# A minibinder against a Burkholderiaceae tautomerase

A tryptophan stands out on one strand of the target, a tautomerase from Burkholderiaceae. The starting 84-residue minibinder pairs two of its own strands with that strand and lays helices against the neighbouring hydrophobic surface. All structures and outcomes here are computed predictions, unverified by experiment.

Target: MPDDPHKRFAIWVVIEEAQAGLWTCGGVDMSSQVLPWLATVHVPAGVLDAPARALYVRLMHDAFQQAQPADDQRRLATSVKLHDVPDGTWGGNGDVWQLPRFAKVAGYGHLQHLADAA

Starting binder: MSGRSDYSRRARRILRLRDRLADDPSPDELEEFRRAVSDFFGLIPQRISVVAASREEAESLARVFRRLFPDADIRIRIVPRERR

The two are predicted to dock like this:
Amino acid sequence: MPDDPHKRFAIWVVIEEAQAGLWTCGGVDMSSQVLPWLATVHVPAGVLDAPARALYVRLMHDAFQQAQPADDQRRLATSVKLHDVPDGTWGGNGDVWQLPRFAKVAGYGHLQHLADAA
Amino acid sequence: MSGRSDYSRRARRILRLRDRLADDPSPDELEEFRRAVSDFFGLIPQRISVVAASREEAESLARVFRRLFPDADIRIRIVPRERR
């Protein structure tokens, strides 16, 4: 079961600074009034269902809120897009991973029947 | 395997813990929340790409993510600009 110690390959995060001009719309400077965050998240298809996606979006928004300084008066504006990656289309370390392998490595209780069926 | 019911239970636990956290939560409260998130989201294979308004915001988010996902590989990429 725990063949991958630490499971540190499961979550990768890249945070980038916005390109110049990204936050303007029609010449209006939004940067003094709004603190924007744009997140795109990829997960294997079959891992999340609708309630889990709703929770994910809420928790991501809360993380953005925690990242806002206490004295920052800008209005928080967040966009979180969740993408399911079709099974069999995600490569890691030279191998294509499928849902049973993801379930086995991650230890998902709701998907353990797939991990056992390998 | 009634994964839907177990799934909903874990989700509701996370929401209850989040609602109880104060602005300055105790170490025990933070660890309980971190553990609940890890039990539900922290082991999900995922790639997260975030565009932050500035370098300062990116650094601040990275600190939050390190607390939430202590085992994650977190990288801040500063997009190079042409020198002027």

Substitutions are in the binder. Each variant is made from, and compared with, the template, meaning the best design so far.

## I14→T + V50→L + F65→W

The predicted outcome of I14→T + V50→L + F65→W is a loss of engagement with the target. Threonine 14, in the binder's first helix, keeps target L55 but loses L59. Leucine 50, in the first strand, trades target W37 for V13 and I15. Tryptophan 65, in the third helix, gives up those same two residues and keeps only M60. Poorer hydrophobic packing may be the cause, though no single substitution can be blamed.

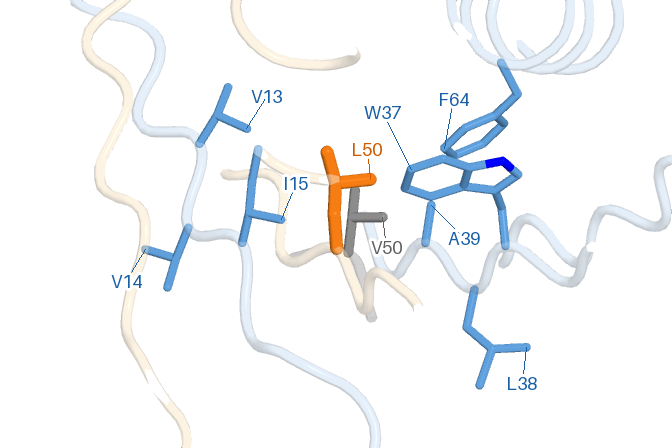
V50→L near target V13, I15, W37 and F64, with the old side chain gray, the new one orange and target residues blue. The close-ups each come from a single predicted structure, whose polar contacts are dashed; only those that persist from model to model count as bonds in the text.

## S60→A + V79→R

S60→A + V79→R is predicted to be about neutral for affinity. Alanine 60, in the third helix, still rests on target A67 but cannot make serine's hydrogen bond to its backbone. In the binder's tail, valine only grazes target E16 and E17, while arginine reaches Q19. A loss and a gain may cancel.

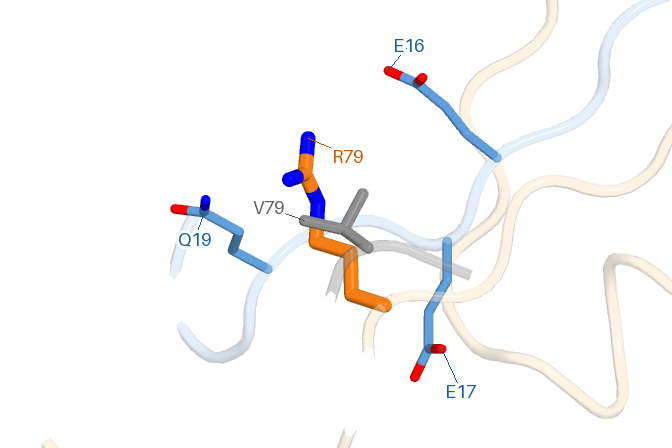
V79→R beside target E16, E17 and Q19.

## L15→Y + Q46→N + F65→E

With L15→Y + Q46→N + F65→E, the binder's modelled hold loosens greatly. No reliable pose emerges, so only the old contacts can guide us. Binder L15, in the first helix, lies against target L55, and Q46, opening the first strand, hydrogen-bonds to target Y56. Binder F65 covers target V13, I15 and M60, where burying a glutamate would probably be costly.

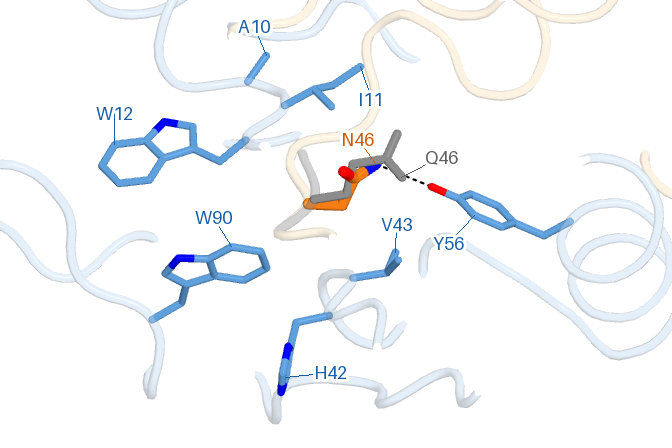
Q46→N near target I11, W12 and Y56.

## L15→Y + Q46→K + F69→K

Modelling L15→Y + Q46→K + F69→K suggests far poorer binding, again without a dependable pose. Binder Q46 and the loop residue F69 both touch target I11, so two positive charges arrive beside a hydrophobic side chain. L15→Y is shared with the previous variant and is also suspect, but is not isolated.

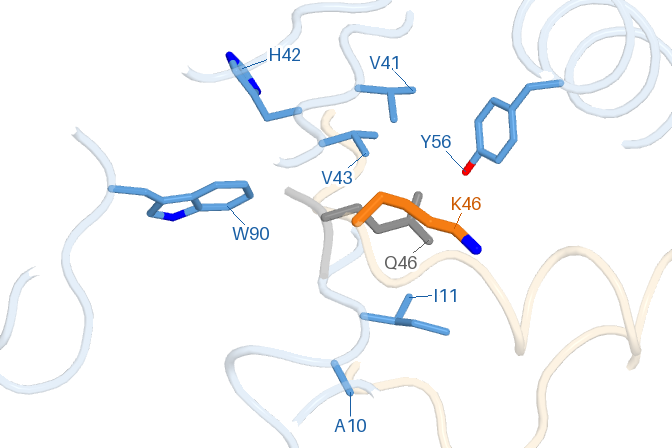
Q46→K near target I11, V43 and Y56.

## I44→N + I74→V

Predicted affinity following I44→N + I74→V turns out much lower, and the binder's placement is uncertain. In the template, I44, in the loop before the first strand, contacts target V43 and L48, while I74, in the second strand, contacts target V13. Asparagine may fit poorly among those nonpolar groups, or the shorter valine may leave a gap.

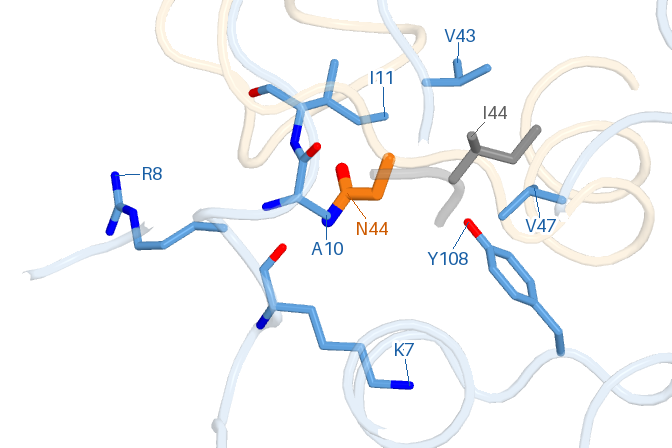
I44→N near target I11, V43 and V47, with the variant laid onto the earlier design's pose.

## V50→H + E57→Y

The computed outcome of V50→H + E57→Y is a large loss, with no trustworthy pose. Binder V50 sits among target W37, A39 and F64, an unpromising setting for a bulkier, polar histidine. Tyrosine at 57, in the third helix, also cannot make glutamate's salt bridge to target R74.

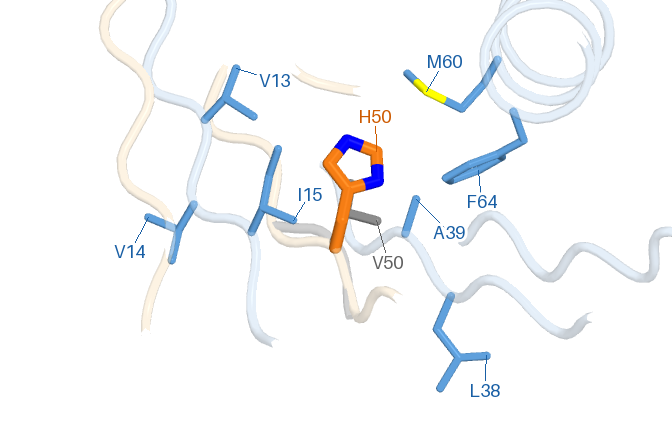
V50→H among target V13, I15, A39 and F64.

## Q46→V

The Q46→V substitution is expected to leave affinity about the same. Valine loses the hydrogen bond to target Y56, but keeps the backbone pairing with W12 and the contact with I11, and adds V41 and V43. Extra hydrophobic packing plausibly pays for the lost bond. The template remains the starting design.

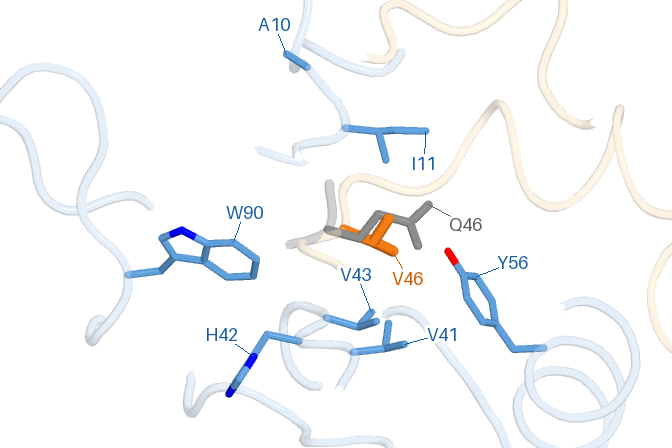
Q46→V near target I11, V41, V43 and Y56.

## V79→R

With V79→R alone, the predicted hold tightens. Arginine forms a salt bridge with target E16 and lies against Q19, while binder R77 gains backbone pairing with target E17. A long, positive side chain appears to suit this acidic end of the strand. The earlier neutral pair therefore suggests that S60→A offsets the benefit. This variant becomes the template.

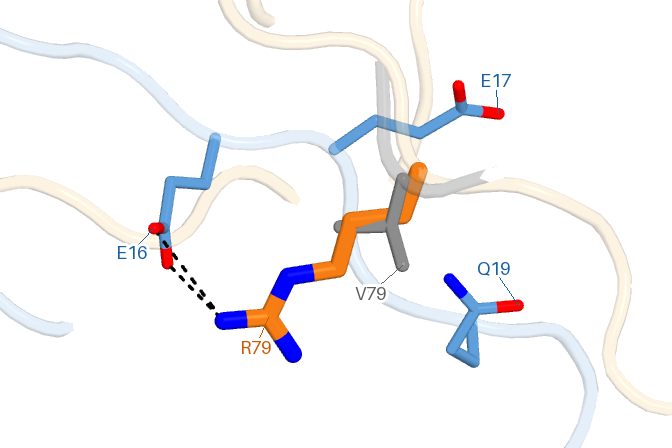
V79→R alongside target E16, E17 and Q19.

## I44→G + S49→L + V51→L

Modelling I44→G + S49→L + V51→L suggests better binding. Both leucines, in the first strand, retain their backbone pairing. Leucine 49 adds side-chain contact with target V14 and E16, and leucine 51 keeps target W23 while exchanging A18 for E16 and L38. Glycine 44 surrenders target V43, L48 and Y56, so isoleucine is not essential there in this setting. Fuller strand packing is a plausible explanation, but the effects are not separated. All three enter the template.

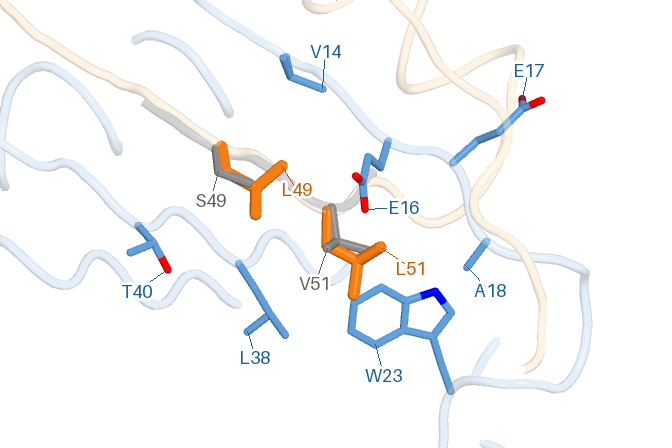
V51→L and S49→L near target V14, E16, W23 and L38.

## S8→K + E57→W + A58→Y

Computed affinity following S8→K + E57→W + A58→Y turns out lower. Lysine 8, in the first helix, loses serine's hydrogen bond to target D49. Tryptophan 57 gives up the salt bridge to target R74, although it spreads onto Q68, P69 and L76 and hydrogen-bonds to D72. Tyrosine 58 reaches target I15 and E16, while binder F65 loses I15. The added bulk may disturb the third helix's fit.

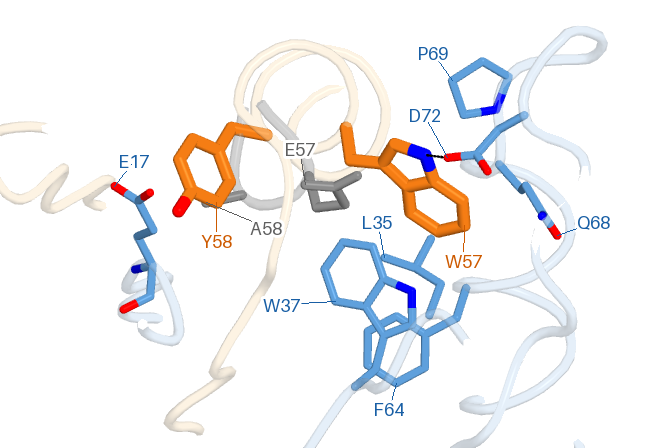
E57→W and A58→Y near target E17, L35, W37 and D72.

## M1→V

The predicted outcome of M1→V is essentially no change. The binder's first residue has no stable contact as methionine and only brushes target H113 as valine, so it probably contributes little.

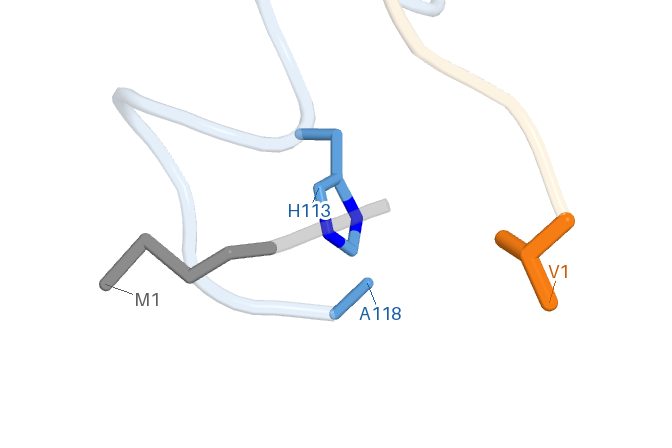
M1→V near target H113 and A118, with the old binder laid onto the new pose.

## E57→G + D73→K

E57→G + D73→K is roughly neutral for modelled affinity. Glycine 57 loses target L35, the R74 salt bridge and most contact with W37, but also removes a negative charge near target D72. Lysine 73, in the second strand, keeps the backbone bonds to target I11 and V13 and adds contact with W12. The salt bridge thus seems dispensable in this combination.

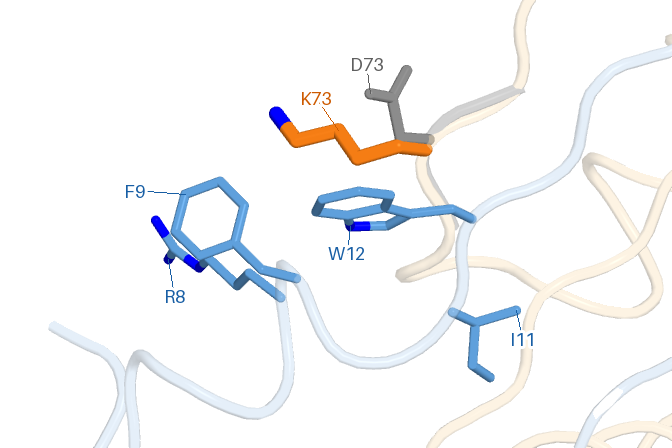
D73→K near target F9, I11 and W12.

## R47→H + I76→L

With R47→H + I76→L, the computed hold is about unchanged. Histidine 47, in the first strand, preserves contact with target W12 and W90 and backbone pairing with H42, but loses arginine's hydrogen bond to the A10 backbone. Leucine 76, in the second strand, settles against target I15, which isoleucine only skims. These effects may balance.

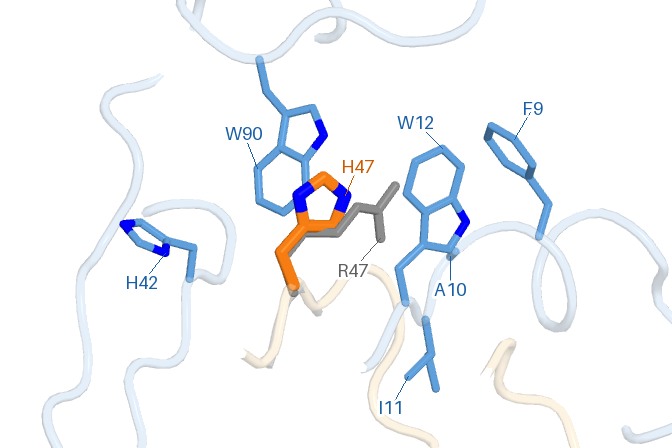
R47→H near target A10, W12, H42 and W90.

## D73→S

Modelling D73→S suggests much the same binding. Serine retains the backbone bonds to target I11 and V13, which seem to matter more here than the side chain's charge. The template is unchanged.

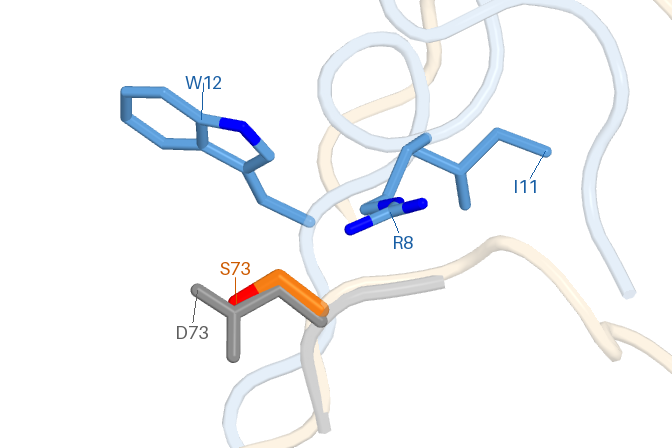
D73→S near target R8, I11 and W12.

## G3→L + I76→L

Predicted affinity following G3→L + I76→L turns out higher. Glycine 3, in the first helix, has no lasting contact, whereas leucine reaches a hydrophobic patch of target V47, L99 and Y108. Leucine 76 again meets target I15, and binder R18 loses its salt bridge to target D62. The new patch is an attractive explanation, since I76→L was neutral alongside R47→H, but neither leucine is tested alone. Both join the template.

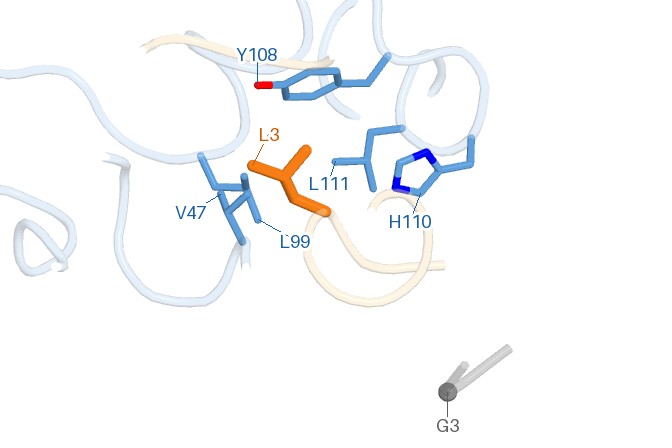
G3→L near target V47, L99 and Y108, with the old binder laid onto the new pose.

## R9→E + D73→Y + R79→V

The modelled outcome of R9→E + D73→Y + R79→V is a loss. Position 9, in the first helix, has no steady contact in either form. Tyrosine 73 keeps its backbone pairing but loses target F9. Valine 79 keeps target E17 but loses Q19, reversing an earlier favorable substitution, which probably contributes. Binder L3 also slips off target V47 and L99. The template stands.

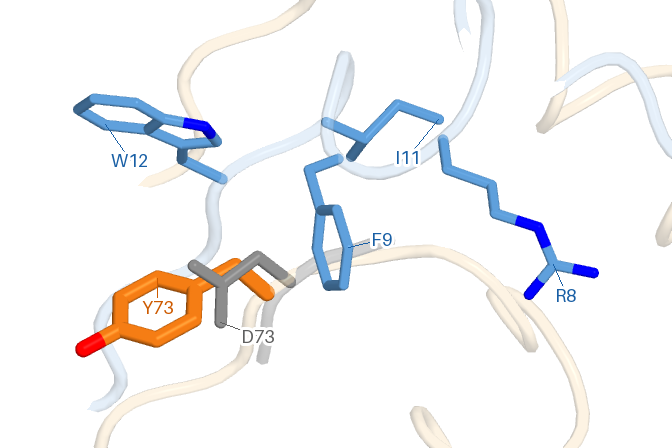
D73→Y near target R8, F9, I11 and W12.

## The final design

The best design carries G3→L + I44→G + S49→L + V51→L + I76→L + V79→R. It is predicted to bind far better than the start, with a confidently modelled interface.

Final binder: MSLRSDYSRRARRILRLRDRLADDPSPDELEEFRRAVSDFFGLGPQRILVLAASREEAESLARVFRRLFPDADIRLRIRPRERR

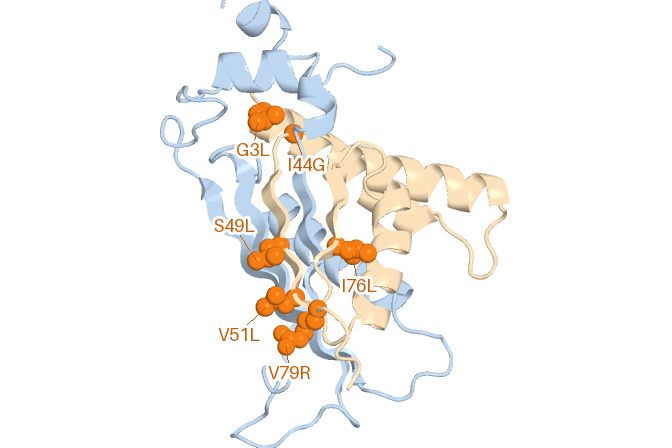
The final complex, with the target pale blue, the binder pale orange and side chains that differ from the start as orange spheres.

## What the target wants

The predictions favor extensive backbone pairing. Binder residues 46–52 pair with target strand segments A10–A18 and L38–H42, and binder residues 73–77 pair with target I11–E17.

Around that framework, they favor fitted hydrophobic side chains: binder V50 and L61 against target W37 and F64, F65 and I74 against V13, and F40 and F41 against Y56 and L59. Leucines at binder positions 3, 49, 51 and 76 extend this packing, though their support comes from combinations.

Among polar residues, the best-supported choices are arginine at binder position 79, near target E16, E17 and Q19, and, less directly, serine at 60 for the target A67 backbone. Binder position 46 accepts glutamine or valine, 73 accepts aspartate, serine or lysine, and 1 seems indifferent.

The predictions argue against charged or polar replacements at binder positions 50, 65 and 69, lysine or asparagine at 46, tyrosine at 15, aromatics at 57, and I44→N + I74→V. Each appears only in losing combinations, so individual blame remains uncertain.